Q: The target is a phosphoesterase from unclassified Lachnospiraceae, possibly a single domain of it: MKALIVSDTHGYDKNFYEVIEKVGPVDMVIHAGDLSGSERDFRRELNCALMMVTGNNDWGSMLKQEELFEFDGHTILLTHGHRDGVYYGTDRLIYKASEKGADIVIYGHTHVPAIEYDEELGIWAVNPGSLSLPRQNGHQASYLIMETDASSEVHFTVNYL

The starting binder is this minibinder: MEKVTLSEAKAAVREVGRRERLTVRARNGQLIVEVSANGKLRRVYAVDLSANRRSRRVRLVLR

Predicted structure:
């Protein structure tokens, strides 16, 4: 199974649609928040499962702040992370995932891609970075591809534009 | 496959070029980091999660 993971598009969606075309068919698109009102356009333009949450800049959105869903036998907690102190580390996110029975937590907010694995808890914490507003000069826009193999084991690939 | 410390893996990740892709998986108590270009696997690193990092998370912060 294959999912495209993105975040922090901030209404500048050109790179998102470029990535959709480049990556080709996926089973799911996952957006970790700060969409700035683009959620209706994304639902109209995409033909696969689409999971989206609000970020700290998504005032008035009808999206939830968190989603808990399944991906090929994995339980995923999706949240933007702005309420969970992600600038100071992922401890709160990982414990929240554990409490909810998730083995993967997907977050955004920092605009910096990161992949973290807690071997003791068996939990991944992953951040795709931003497709539109990478945080540092010289940083390229980024996204993640999440894939499972025939044994349903998961891996993450970091991509840049 | 090269067995490396976490510090060595982080250094290798920082050297990943803009045309390369980084794939990360956990397998058999190791974090496996693969670097590919043009669809071809170029380097593979293995980080032992249990021997050198008791009860700690392994984090790769990417560009």
């Amino acid at each position: 199974m294959k999912a495209l993971i993105v975040s922090d598009t901030h209404g500048y969606d050109k790179n998102f649609y470029e990535v959709i075309e480049k990556v080709g068919p996926v089973d799911m698109v996952i957006h970790a928040g700060d969409l700035s009102g683009s959620e209706r356009d994304f639902r109209r333009e995409l033909n696969c499962a689409l999971m989206m949450v609000t970020g700290n800049n998504d005032w008035g959105s009808m999206l939830k702040q968190e989603e808990l869903f399944e991906f090929d036998g994995h339980t995923i907690l999706l949240t933007h992370g702005h309420r969970d102190g992600v600038y100071y580390g992922t401890d709160r996110l990982i414990y929240k995932a554990s409490e909810k029975g998730a083995d993967i937590v997907i977050y955004g907010h920092t605009h910096v891609p990161a992949i973290e694995y807690d071997e003791e808890l068996g939990i991944w914490a992953v951040n795709p970075g931003s497709l539109s507003l990478p945080r540092q000069n010289g940083h390229q826009a980024s996204y993640l591809i999440m894939e499972t193999d025939a044994s349903s084991e998961v891996h993450f690939t970091v991509n840049y534009l | 496959m090269e067995k490396v410390t976490l510090s060595e893996a982080k250094a290798a990740v920082r050297e990943v070029g803009r045309r390369e892709r980084l794939t990360v998986r956990a397998r058999n108590g190791q974090l496996i980091v693969e670097v590919s270009a043009n669809g071809k696997l170029r380097r593979v690193y293995a980080v032992d999660l249990s021997a050198n990092r008791r009860s700690r998370r392994v984090r790769l912060v990417l560009r």

A: All structures and binding outcomes here are predictions from modeled interfaces, not measurements.

Q: What do R25N and S55D do to the binder?

A: Together they are predicted to weaken binding. Position 25, on the first strand, still rests against target H155, and loop position 55 makes no lasting contact either way. Binder R27 and R57 lose salt bridges to target E153 and E116, which new ones from binder R56 apparently fail to offset.

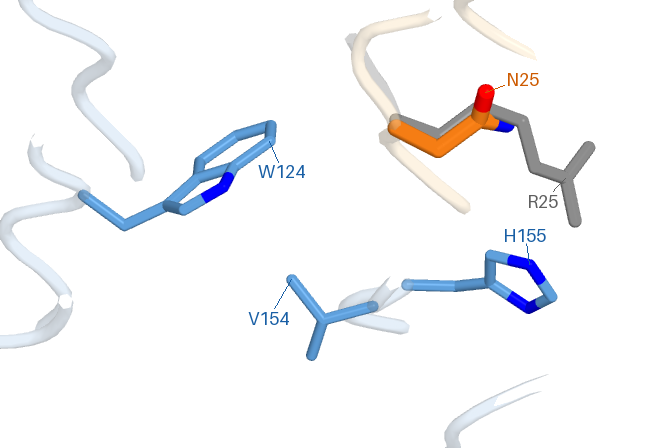
R25N beside target W124, V154 and H155, with the old side chain gray, the new one orange and target residues blue. In every panel, a dashed line is a polar contact in that particular model; the text goes by what most predictions agree on, which may be fewer bonds.

Q: What about L60M, on the fourth strand?

A: Predicted affinity is lower. Methionine keeps the backbone hydrogen bond to target I115, but binder V58 loses its own to target Y117, and binder R57 lets go of target E116. The more flexible side chain may unsettle the strand pairing.

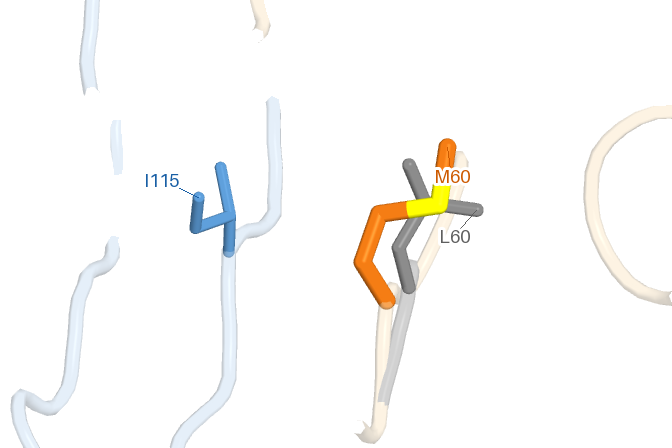
L60M with target I115.

Q: And G29V?

A: This mutant is much less likely to bind, by the model. The loop glycine only grazes target E119, and with valine no reliable binding pose emerges. The turn may need a backbone shape that suits glycine.

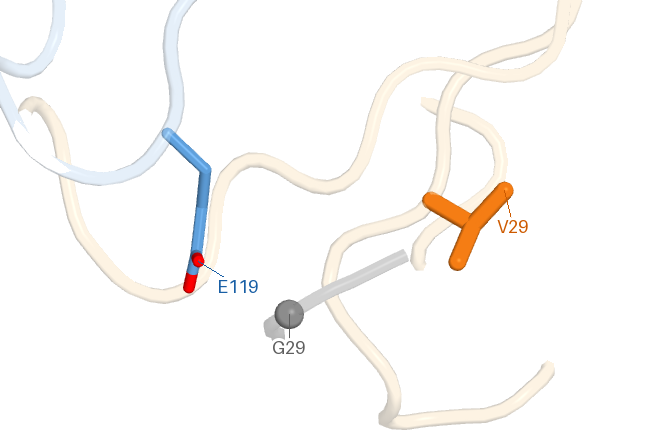
G29V overlaid on the parent's pose, near target E119.

Q: How does R59K compare?

A: Predicted affinity is essentially unchanged, and the parent sequence stays. Lysine still lies against target E116 but loses arginine's salt bridge to it, suggesting that this bridge is dispensable.

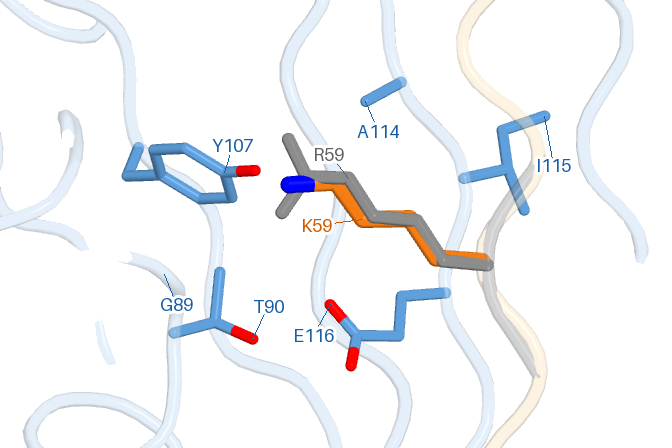
R59K among target G89, Y107, A114, I115 and E116.

Q: What happens with A26P and N52S?

A: The model makes this mutant less likely to bind. Binder A26 sits against target Y117 and W124, while proline retains only W124. Binder R27 loses its salt bridges to target D149 and E153, perhaps because proline distorts the strand. Loop position 52 has no stable contact, but the mutations are not separated.

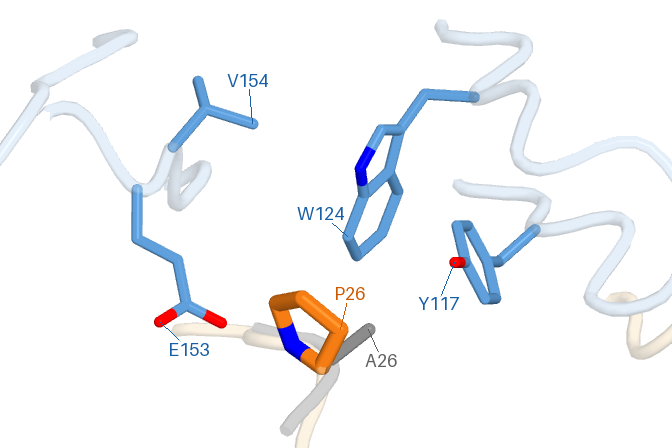
A26P with target Y117, W124, E153 and V154.

Q: And R18Y with N52L?

A: The pair is predicted to strengthen binding and becomes the parent sequence. In a binder loop, Y18 keeps arginine's contact with target Q140 and adds target Y160, plausibly a good partner for an aromatic ring. L52 stays off the target, though neither mutation can be credited alone.

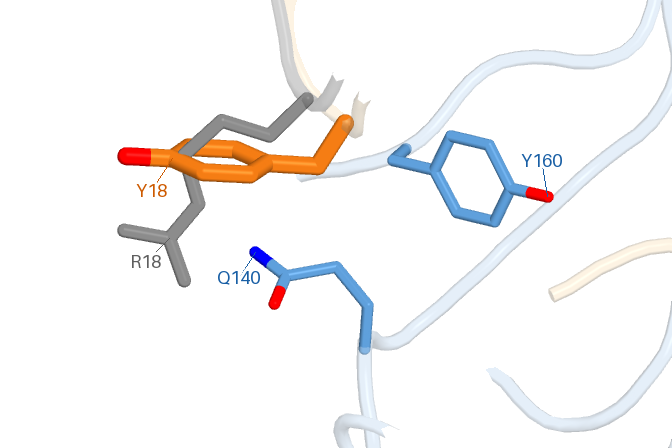
R18Y with target Q140 and Y160.

Q: What do V61W and L62Y do?

A: Predicted affinity falls sharply. At the end of the binder's fourth strand, W61 leans on target V112, which valine only brushed. Y62 keeps target V158 and gains Y160, but loses leucine's contacts with target P113 and A114, including the backbone hydrogen bond to P113. The added bulk may pry this end loose.

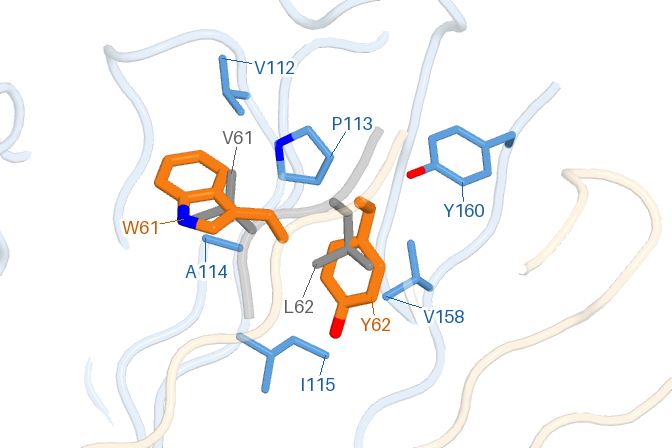
V61W and L62Y with target V112, P113, I115, V158 and Y160.

Q: How about L22E with R63K?

A: They are predicted to weaken binding greatly, leaving no trustworthy pose. In the parent, L22 pairs backbones with target V158 and nestles against it, while terminal R63 hydrogen-bonds to target Q136 and Y160 through backbone atoms. A charge beside the nonpolar valine could be costly, but either mutation may be responsible.

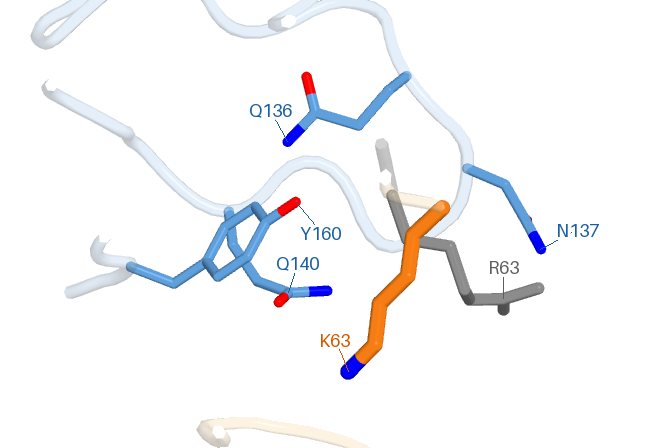
R63K with target Q136, N137, Q140 and Y160.

Q: What does R57K change?

A: Predicted affinity drops. From the fourth strand, binder R57 forms salt bridges with target D91, E116 and D118 and lies against I94. Lysine keeps just the D91 bridge and a contact with D118. Arginine's broad charged group seems better able to span this acidic cluster.

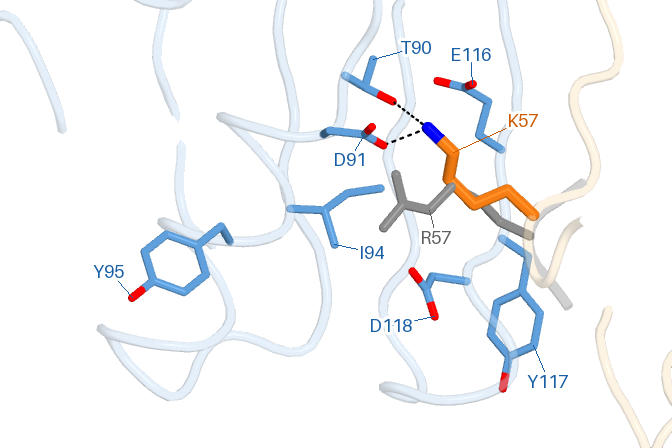
R57K with target D91, I94, E116 and D118.

Q: And L60E?

A: By the model, it is far less likely to bind. Leucine's backbone hydrogen bond to target I115 disappears, glutamate only skims I115 and E116, and binder R56 loses its backbone bond to target E119. A charge here appears to disrupt the strand pairing.

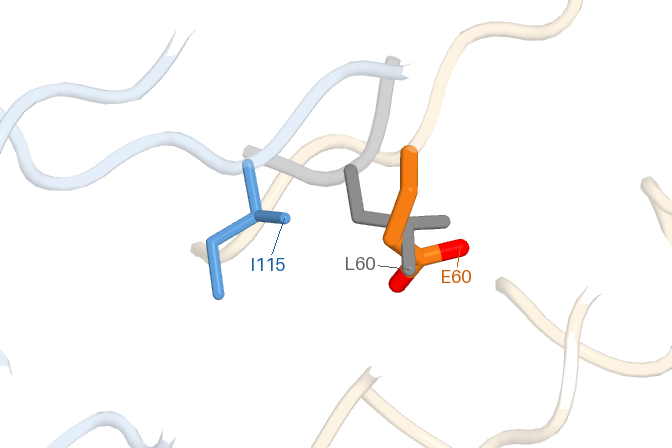
L60E with target I115.

Q: What about R21Q, on the first strand?

A: Predicted affinity is higher, so this mutant becomes the parent sequence. Glutamine stays against target T157 and gives up N159, which does not explain a gain. In the starting model, binder R21 lies near target K22, so relief of charge repulsion is one possibility.

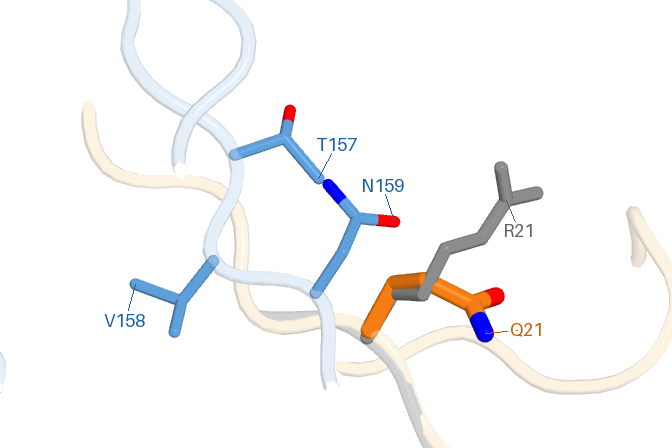
R21Q with target T157, V158 and N159.

Q: How do R25Y and A26V fare?

A: The model finds the mutant about as likely to bind, and the parent sequence is kept. Binder Y25 still meets target H155, and V26 still meets target Y117 and W124. Binder T23 loses H155 and binder L31 loses Y117, at no evident net cost.

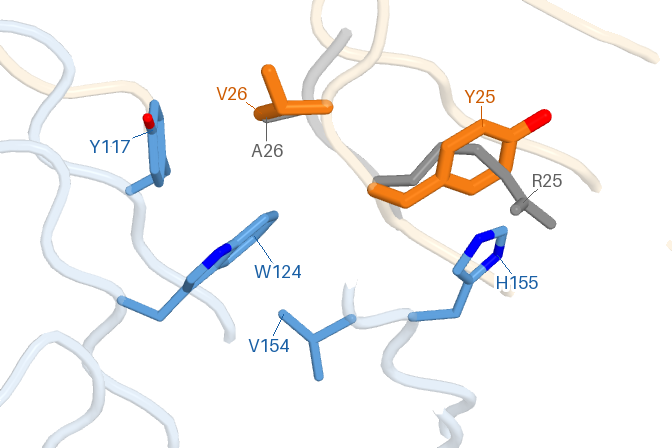
R25Y and A26V with target Y117, W124, V154 and H155.

Q: What does L60K do?

A: It is predicted to weaken binding severely. Lysine rests on target E116, and the backbone hydrogen bond to target I115 passes from binder position 60 to V61, suggesting that the strand slips. Since glutamate also fares poorly, the sign of the charge is probably not the issue.

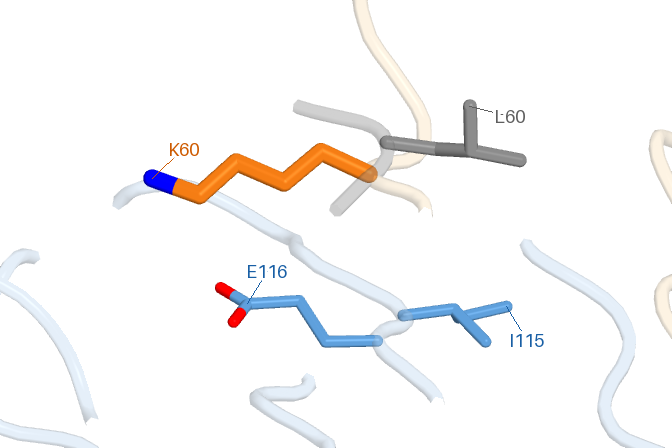
L60K with target I115 and E116.

Q: And A9L, in the binder's helix?

A: This mutant is more likely to bind, by the model, and becomes the parent sequence. Neither residue holds a contact with the target, so contacts offer no explanation. Leucine might improve the binder's internal packing.

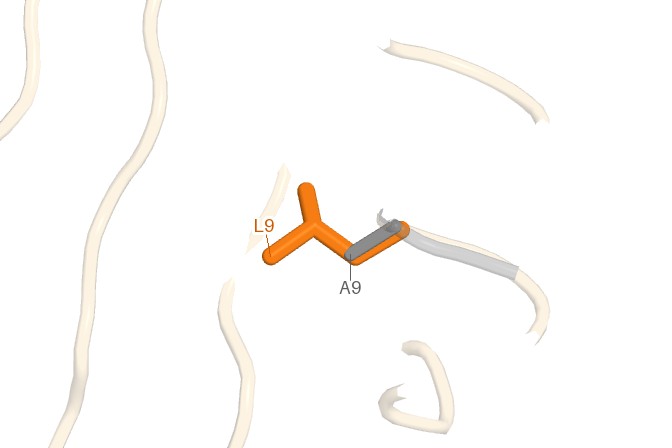
A9L, with no target residue close enough to draw.

Q: What about A26V with L60S?

A: Predicted affinity is lower. V26 keeps target Y117 and W124, though binder L31 loses both. S60 makes only glancing contact, and the backbone bond to target I115 again moves to binder V61. Because A26V is tolerated alongside R25Y, serine is the likelier cause.

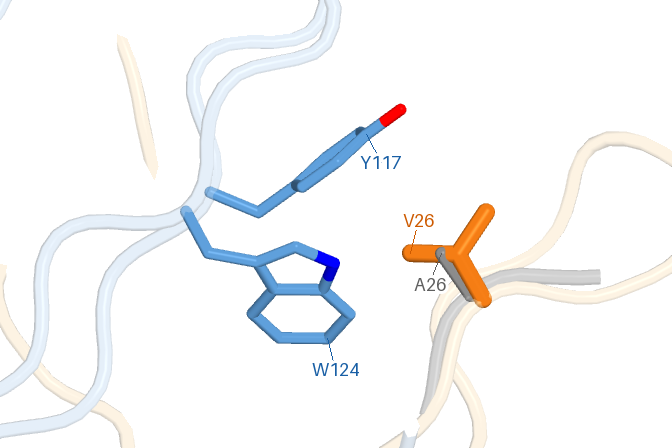
A26V with target Y117 and W124.

Q: And R25Y alone?

A: It is predicted to leave binding about the same, and is not carried forward. Tyrosine lies against target H155 as arginine does, while binder T23 loses that contact. Position 25 apparently does not need a positive charge.

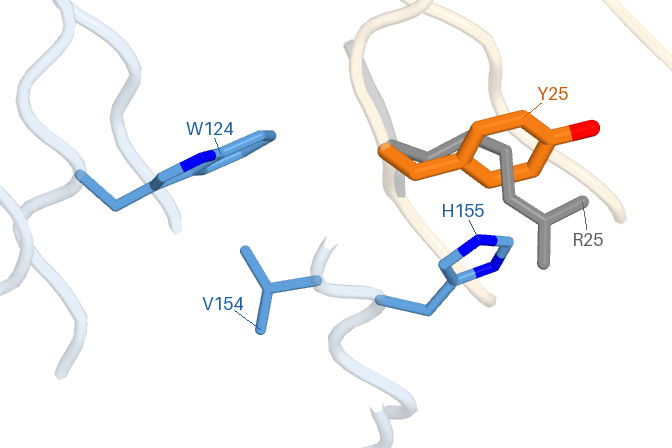
R25Y with target W124, V154 and H155.

Q: Which design is best overall?

A: The one carrying A9L, R18Y, R21Q and N52L, which has a confidently modeled interface and far higher predicted affinity than the start: MEKVTLSELKAAVREVGYREQLTVRARNGQLIVEVSANGKLRRVYAVDLSALRRSRRVRLVLR

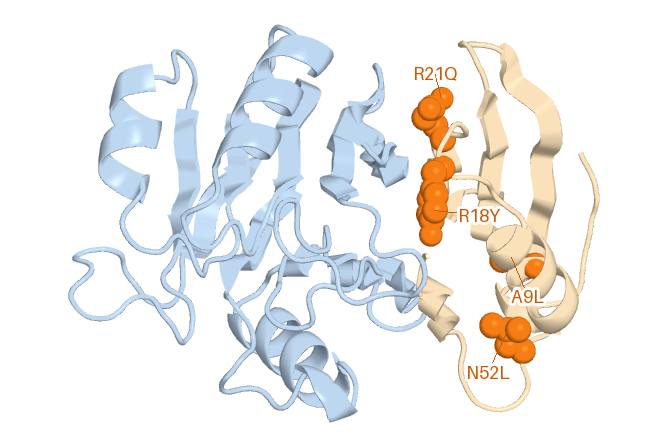
The final complex, with the target pale blue, the binder pale orange and side chains that differ from the start as orange spheres.

Q: What does this target want from a binder?

A: The predictions favor backbone pairing along two target strands: binder L22 and V24 with target V158 and F156, and binder R56, V58, L60 and L62 with target E119, Y117, I115 and P113. Leucine at binder position 60 outperforms methionine and either charge, and probably serine, perhaps by keeping that pairing aligned.

Nonpolar side chains at binder positions 24, 26, 31 and 62 cover target I115, W124, Y117 and V158. Arginine at binder 57 suits the acidic cluster of target D91, E116 and D118, while binder R27 meets target D149 and E153. The model also favors glutamine at binder 21, leucine at 9, and Y18 against target Y160, the last seen only with L52. Binder positions 25 and 59 allow some variation.

The predictions argue against valine at binder 29 and lysine at 57. On evidence from paired mutations only, they also disfavor proline at 26, bulky aromatics at 61 and 62, L22E with R63K, and R25N with S55D.